The binder covered a largely helical surface, bordered by loops, on an Imm63 family immunity protein from Gordonia. Every structure and binding outcome described here was inferred by computation, and none was measured.

Target sequence: MTDTDGDPQSRLDGLKLRLNEAVRHFEQVAGEKVRRAELPGEFPDSPGGFLSVDPDGRYRFEIRERGEPTALIVSDRIDEVVLGVMSDVASSHAQSAALRHPDYESVNDARRLWFPRWSRLMHSLSPEWGRHTDREISEILKTYPFD

Starting design, a 72-residue helical minibinder: EMTPKERVARIAQKIRGFFPYASSEVFEELAEVVKKQGLSKEEMKELIELLEEEFKKYGFKGYEEFIELLKE

In silico complex, binder last:
Amino acid sequence: MTDTDGDPQSRLDGLKLRLNEAVRHFEQVAGEKVRRAELPGEFPDSPGGFLSVDPDGRYRFEIRERGEPTALIVSDRIDEVVLGVMSDVASSHAQSAALRHPDYESVNDARRLWFPRWSRLMHSLSPEWGRHTDREISEILKTYPFD
Amino acid sequence: EMTPKERVARIAQKIRGFFPYASSEVFEELAEVVKKQGLSKEEMKELIELLEEEFKKYGFKGYEEFIELLKE
Repeated sequence: MTDTDGDPQSRLDGLKLRLNEAVRHFEQVAGEKVRRAELPGEFPDSPGGFLSVDPDGRYRFEIRERGEPTALIVSDRIDEVVLGVMSDVASSHAQSAALRHPDYESVNDARRLWFPRWSRLMHSLSPEWGRHTDREISEILKTYPFD
Repeated sequence: EMTPKERVARIAQKIRGFFPYASSEVFEELAEVVKKQGLSKEEMKELIELLEEEFKKYGFKGYEEFIELLKE
């Protein structure tokens, strides 16, 4: 473990800084505020998840609901963990927009409304994150095609 | 004009597009949207049965939270 890069708290602070930058960017491109409850909190069971650094120096993002883990990302790269958090934020904002969308009553699958918005939001944050989201959407649709 | 069964099936179809992906906050919004549809008690029972059947088919955990929101 190096003097600075190997220190778990210093690595965690760096992850949080990078996440805060991504959140500010999201608010600019989306024109929507991100609530603190949507973001990782101070406790392992926080509703927006929990960030940590393991003994090997890997970055972790975990979501727990009622004590049960429902999502986990572990990576050597800060960018992959920040992507995971921001993908959840963008997805939730896209779904919320679909519920208020003028076409909501007419579509047969709400994903026809929120998958494109989710993709657009992620592309606005980063072309690489947008491509990652597009691949994820493609994989979902292979298993669960539109209605 | 839709029958009550067709109306319930349509609403269940709409929920499918959120159910495996939604956070608790989206579940709360979705439940409010569904409750504003003005379903009768019988229609709501049928909706819950359809959702539970579909959940078993896809193995999705955590649907009980959404069901409780619908009952409020």

Each candidate was made from, and compared with, the best design so far, termed the template. All mutations were in the binder, and their contact partners were target residues.

Candidate 1 combined Arg10 to Lys, Gln13 to Lys and Ser23 to Gly, a predicted gain for binding. In the first helix, position 10 gave up hydrogen bonds to the target backbone at Glu105, Ser106 and Val107, while position 13 moved from target Asn108 to Asp147. Loop residue Gly23 made no lasting contact. Placing a lysine beside an aspartate may have helped, although the contacts did not fully explain the gain. This candidate became the template.

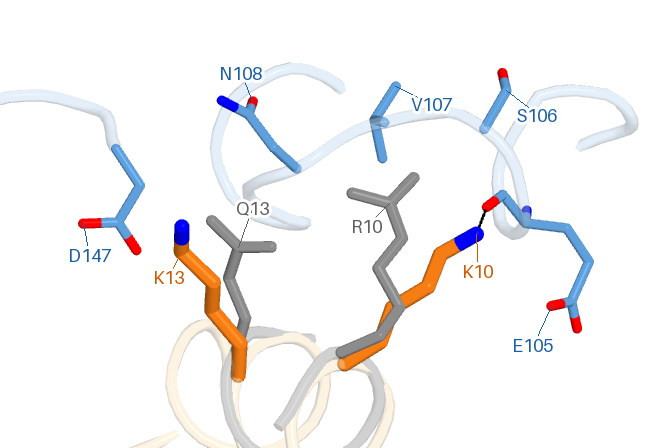
Gln13 to Lys and Arg10 to Lys near target Glu105, Asn108 and Asp147, with old side chains gray, new ones orange and target residues blue. The close-ups each come from a single predicted structure, whose polar contacts are dashed; some don't hold up in repeat predictions, and the text doesn't count them.

Candidate 2, with Phe18 to Met, Glu25 to Asp, Val26 to Met and Gly62 to Asn, was expected to show far weaker binding than the template. Met18 kept much of the phenylalanine's environment but exchanged target Tyr104 for Trp114. In the second helix, the shorter Asp25 lost a salt bridge to target Arg35, and Met26 shifted from Ser92 to Ser96. A new hydrogen bond from Asn62 to target Arg66 evidently did not compensate.

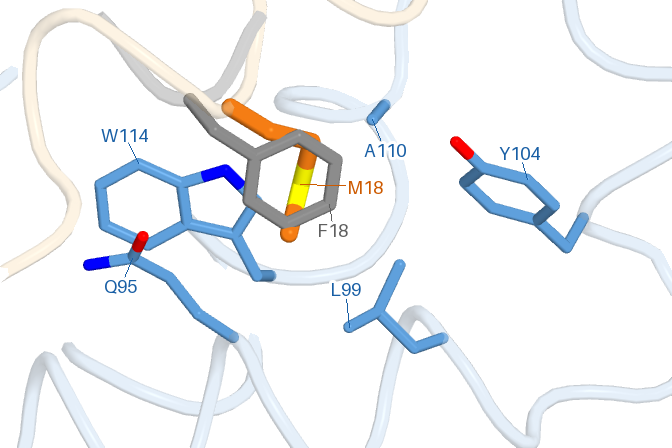
Phe18 to Met among target Gln95, Leu99, Tyr104 and Trp114.

Candidate 3, bearing Ala22 to Arg, Val26 to Met, Glu29 to Ser and Lys61 to Arg, was predicted to stick to the target far worse than the template. Arg22 formed a salt bridge with target Asp88, but Ser29 lost the glutamate's bonds to Ser96 and Arg100. The binder also shifted, and its Tyr21 left target Arg111 and Trp114, which may have outweighed the new charge pair.

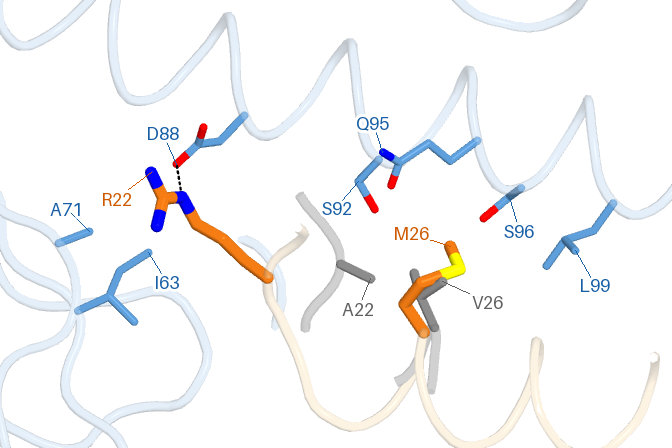
Ala22 to Arg and Val26 to Met near target Ile63, Asp88 and Gln95, with the old binder laid onto the new pose.

Candidate 4 carried Gly17 to Leu, Phe18 to Met, Tyr21 to Phe and Ser24 to Lys, and its predicted affinity decreased sharply. Leu17 reached target Asp109 and Arg111 but lost the glycine's backbone hydrogen bond to Trp114. Met18 again left target Tyr104, and Phe21, lacking a hydroxyl, kept Trp114 but lost Arg111. Altering both aromatic residues was a plausible cause.

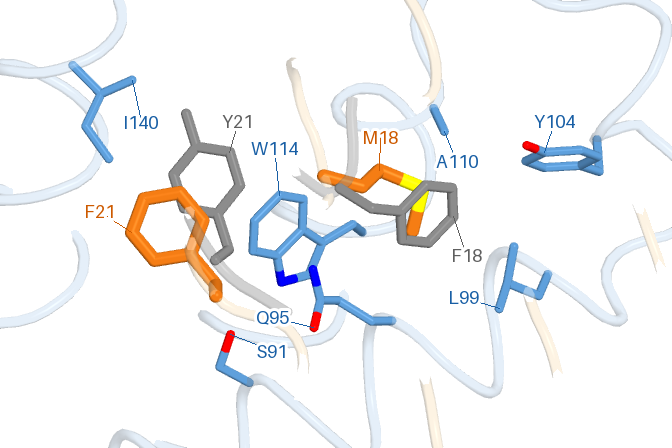
Phe18 to Met and Tyr21 to Phe near target Gln95, Leu99 and Trp114.

In candidate 5, Lys14 to Met, Phe19 to Tyr, Tyr21 to Leu and Lys61 to Asp greatly decreased the computed affinity. Met14 stayed against target Tyr104 but had no amine to donate hydrogen bonds to the backbone there. Leu21 lost target Arg111 and Trp114 and merely grazed Gln95. Positions 19 and 61 hardly engaged the target, so suspicion fell on the other two.

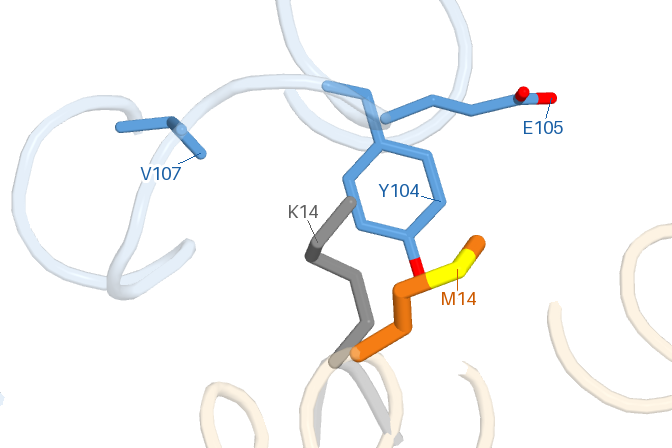
Lys14 to Met beside target Tyr104, Glu105 and Val107.

With Lys14 to Arg, Glu25 to Arg and Val26 to Ala, candidate 6 was predicted to hold the target much more weakly. Arg14 preserved the lysine's backbone hydrogen bonds. Arg25 paired with target Asp88 but brought a positive charge close to Arg35, formerly a salt-bridge partner, and the small Ala26 lost the valine's packing against Ser92 and Gln95. Repulsion and poorer packing could both have contributed.

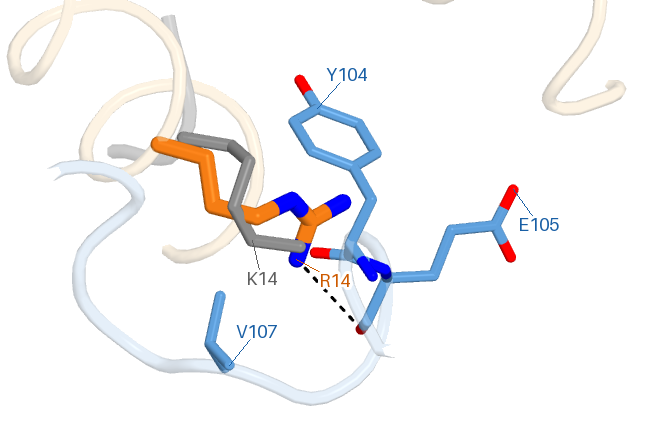
Lys14 to Arg beside target Tyr104, Glu105 and Val107.

Candidate 7 combined Gly17 to Ala, Leu30 to Ile and Lys61 to Gly, which together were binding-neutral in the prediction. Ala17 kept the backbone hydrogen bond to target Trp114 and added contact with Ala110. Ile30 lay against target Leu99 as the leucine had, and position 61 remained peripheral. The template was retained.

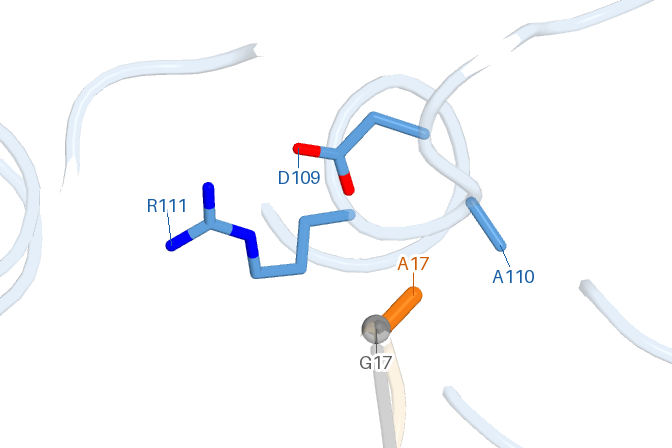
Gly17 to Ala beside target Asp109, Ala110 and Arg111.

Candidate 8, with Lys10 to Arg, Phe18 to His, Gln37 to Thr and Gly62 to Arg, was expected to show weaker binding than the template. Arg10 recovered hydrogen bonds to the target backbone and Arg62 paired with target Glu65, whereas Thr37 lost a hydrogen bond to Glu105. His18 hydrogen-bonded to target Gln95 and Tyr104, but a polar ring may have been ill suited to a site lined by Leu99 and Ala110.

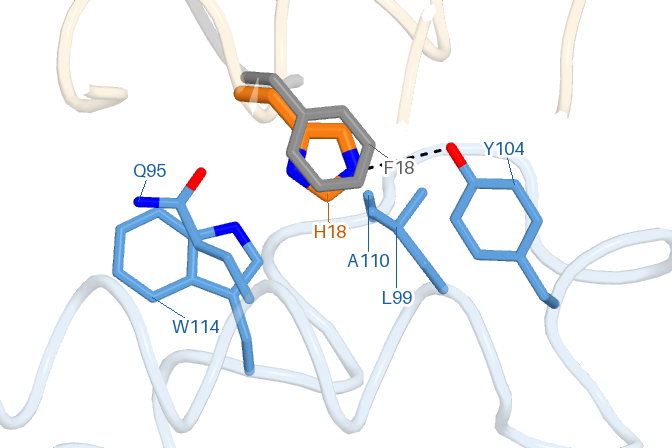
Phe18 to His among target Gln95, Leu99, Tyr104 and Ala110.

Candidate 9, bearing Gly17 to Ile, Gly23 to Arg, Glu25 to Tyr and Val26 to Leu, was predicted to stick to the target better than the template. Arg23 reached from a previously idle loop position to lie against target Ile63 and form salt bridges with Glu65 and Asp88. Tyr25 gave up the Arg35 salt bridge but removed an acid from beside target Glu38, spreading over Ala37, Glu38 and Pro47 and hydrogen-bonding to Ser92. Ile17 traded its Trp114 hydrogen bond for contact with target Arg111 and Asp147, and Leu26 kept the valine's partners. The broader, better charge-matched interface probably explained the gain, although no mutation was isolated. This candidate became the template.

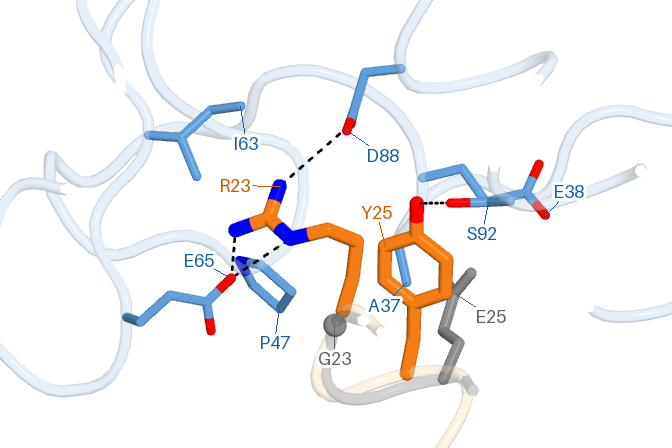
Glu25 to Tyr and Gly23 to Arg near target Glu38, Pro47, Glu65, Asp88 and Ser92.

Candidate 10 carried Glu1 to Gly, Lys14 to Gln, Ile17 to Pro and Tyr25 to Ser, and its predicted affinity was maintained. Gln14 still hydrogen-bonded to target Tyr104 and Glu105, and Pro17 settled against Asp109 and Ala110 while restoring the backbone bond to Trp114. Ser25 replaced the tyrosine's broad contact with a backbone hydrogen bond to target Arg35. Tyr25 therefore appeared dispensable in this combination. The template was unchanged.

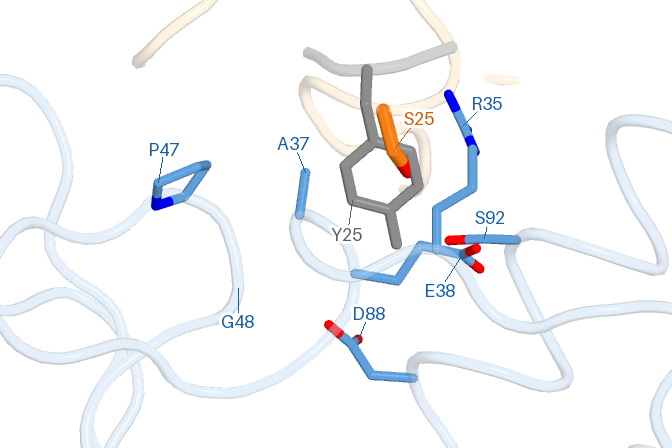
Tyr25 to Ser near target Arg35, Glu38, Pro47 and Ser92.

In candidate 11, Lys14 to Met, Tyr25 to Ser and Glu49 to Lys greatly decreased the computed affinity. Met14 touched target Tyr104 but lost the lysine's hydrogen bonds, and Ser25 made no lasting contact. Because position 49 lay off the interface and Ser25 had been tolerated alongside Gln14, the nonpolar residue at position 14 was the likeliest cause.

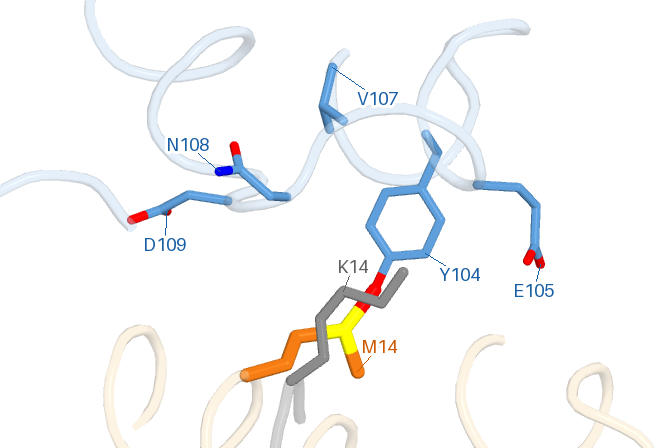
Lys14 to Met near target Tyr104, Glu105, Val107 and Asn108.

With Ser24 to Thr, Leu30 to Tyr and Gln37 to Ile, candidate 12 was predicted to hold the target more weakly. Thr24 gained hydrogen bonds to target Glu65, Tyr30 remained against Leu99, and position 37 stayed marginal. Binder Tyr21 slipped off target Phe115, but the contacts offered no clear explanation.

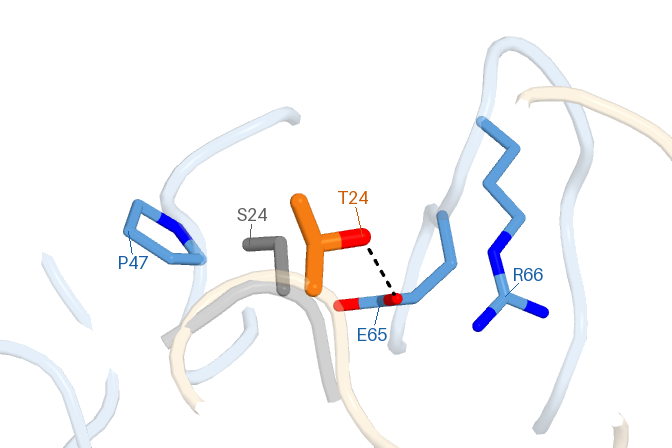
Ser24 to Thr beside target Pro47, Glu65 and Arg66.

Candidate 13 combined Lys13 to Arg, Phe18 to Ile, Tyr21 to Leu and Gln37 to Ala, a large predicted loss for binding. Arg13 preserved the salt bridge to target Asp147. However, Ile18 only brushed Gln95, Leu99 and Ala110, and Leu21 lost Arg111 and Phe115. The smaller aliphatic side chains apparently could not fill the space the rings had occupied.

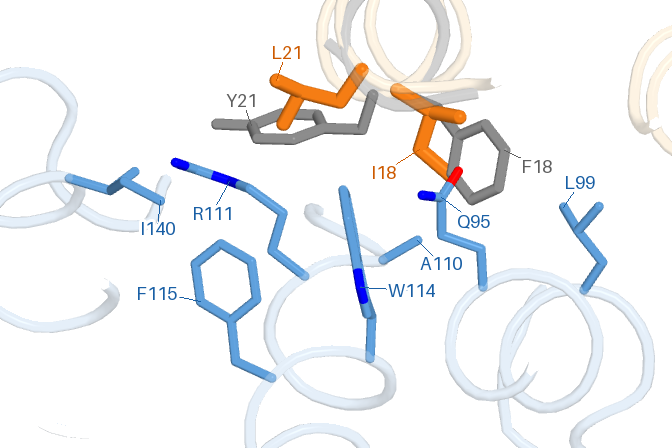
Tyr21 to Leu and Phe18 to Ile near target Leu99, Arg111, Trp114 and Phe115.

Candidate 14, with Tyr21 to Ile, Tyr25 to Gln, Leu26 to Val and Glu29 to Gln, was expected to show far weaker binding than the template. Val26 and Gln29 kept their predecessors' partners, and Gln25 covered less surface but hydrogen-bonded to target Arg35. Ile21 retained only target Trp114, again implicating the loss of the tyrosine.

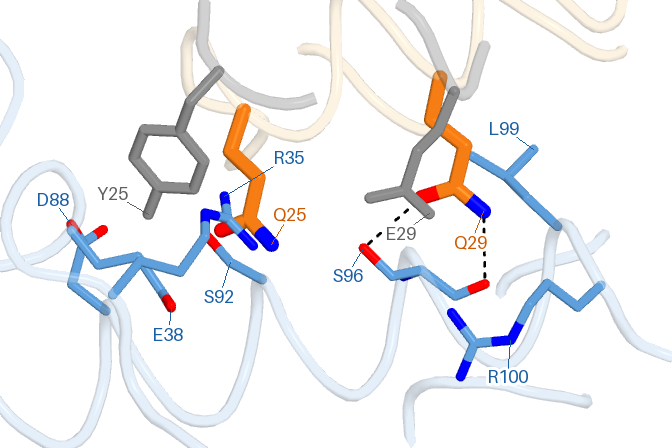
Tyr25 to Gln and Glu29 to Gln near target Arg35, Glu38, Ser96 and Leu99.

Candidate 15, bearing Tyr21 to Phe, Ala22 to Met and Leu30 to Tyr, was predicted to stick to the target worse than the template. Phe21 kept target Trp114 and reached Ile140 but lost Arg111 and Phe115. Met22 made only glancing contact, and Tyr30 added a hydrogen bond to target Tyr104. The missing hydroxyl may have mattered, although Tyr30 had also featured in candidate 12.

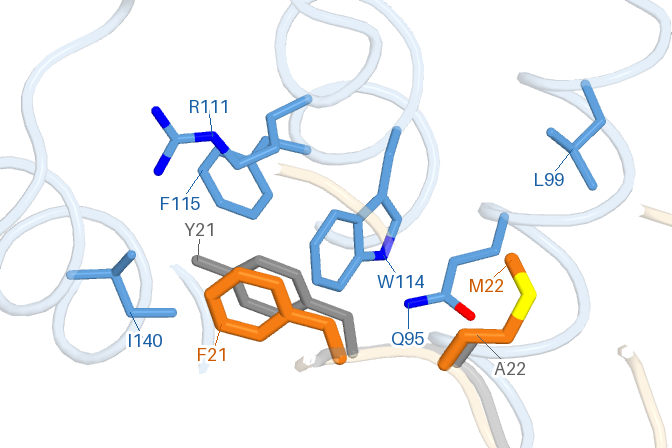
Tyr21 to Phe and Ala22 to Met near target Gln95, Arg111, Trp114 and Ile140.

Candidate 16 carried Lys14 to Ile, Arg23 to Phe and Val33 to Leu, and its predicted affinity decreased sharply. The complex could not be modelled reliably, so the new contacts were unknown. Neither Ile14 nor Phe23 could have reproduced the polar bonds of the side chains they replaced, and Leu33 enlarged a residue that had rested against target Leu99 and Tyr104.

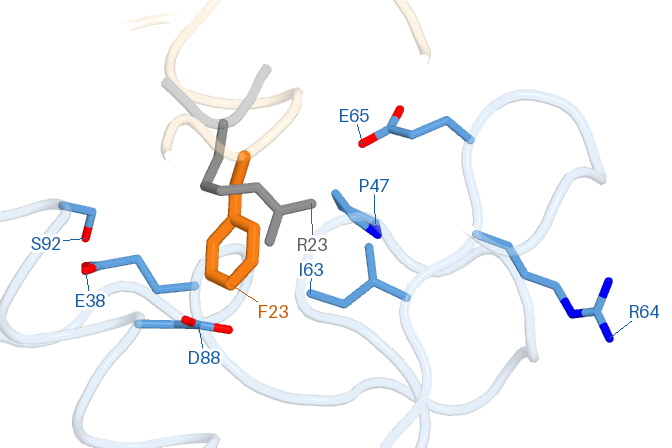
Arg23 to Phe near target Ile63, Glu65 and Asp88.

In candidate 17, Lys13 to Arg, Lys14 to Leu and Tyr21 to Trp greatly decreased the computed affinity. Arg13 lost the salt bridge to target Asp147, and Leu14 touched Tyr104 without hydrogen bonding. Trp21 met target Trp114 and Ile140 but lost Gln95, Arg111 and Phe115, suggesting that a larger ring did not replace the tyrosine.

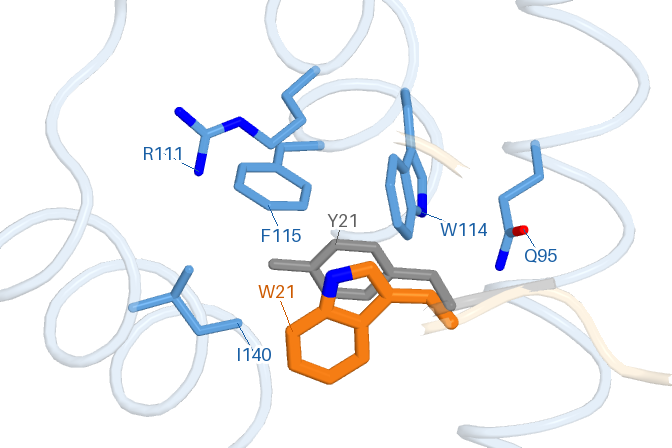
Tyr21 to Trp among target Arg111, Trp114, Phe115 and Ile140.

With Ala22 to Ile, Leu26 to Pro, Val33 to Gln and Gln37 to Gly, candidate 18 was predicted to hold the target much more weakly. No trustworthy placement of the binder emerged. Proline and glycine may have destabilized the second helix, and Gln33 put a polar group where valine had met target Leu99 and Tyr104.

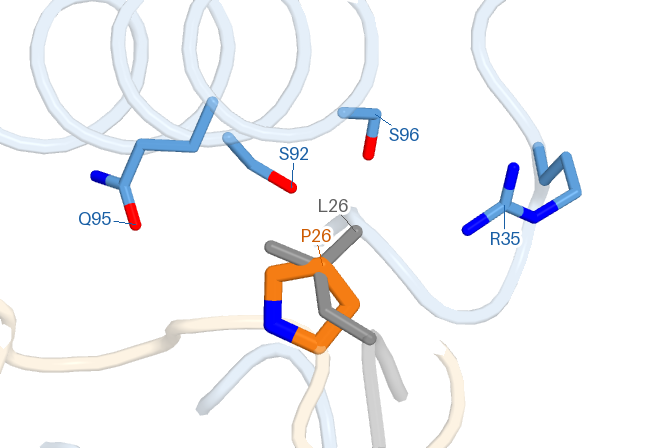
Leu26 to Pro near target Ser92, Gln95 and Ser96.

Candidate 9 was thus the best design, with a confidently modelled interface and stronger predicted binding than the start. It carried Lys10 and Lys13 from candidate 1, together with Ile17, Arg23, Tyr25 and Leu26.

Final sequence: EMTPKERVAKIAKKIRIFFPYARSYLFEELAEVVKKQGLSKEEMKELIELLEEEFKKYGFKGYEEFIELLKE

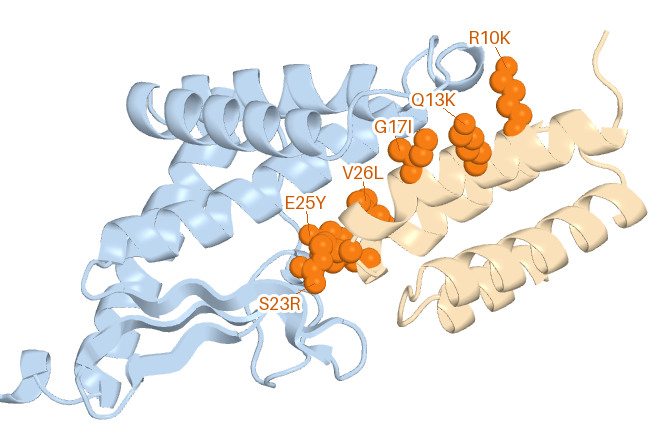
The final complex, with the target pale blue, the binder pale orange and side chains differing from the start as orange spheres.

Overall, the predictions favored a binder with Phe18 against target Leu99, Ala110 and Trp114, and Tyr21 against Arg111, Trp114 and Phe115. Every candidate that replaced either ring fared worse, although always with other mutations present. Position 14 suited a hydrogen-bonding side chain, lysine or possibly glutamine, facing target Tyr104 and Glu105. Positive charges were favored at position 13, opposite target Asp147, and position 23, opposite Glu65 and Asp88. Along the second helix, aliphatic residues at 26, 30 and 33 and a glutamate at 29 covered the target from Ser92 to Tyr104, while positions 17 and 25 allowed more variety. The predictions argued against nonpolar residues at 14, arginine at 25 near target Arg35, helix breakers in the second helix, and added peripheral polar bonds obtained at the expense of the aromatic core.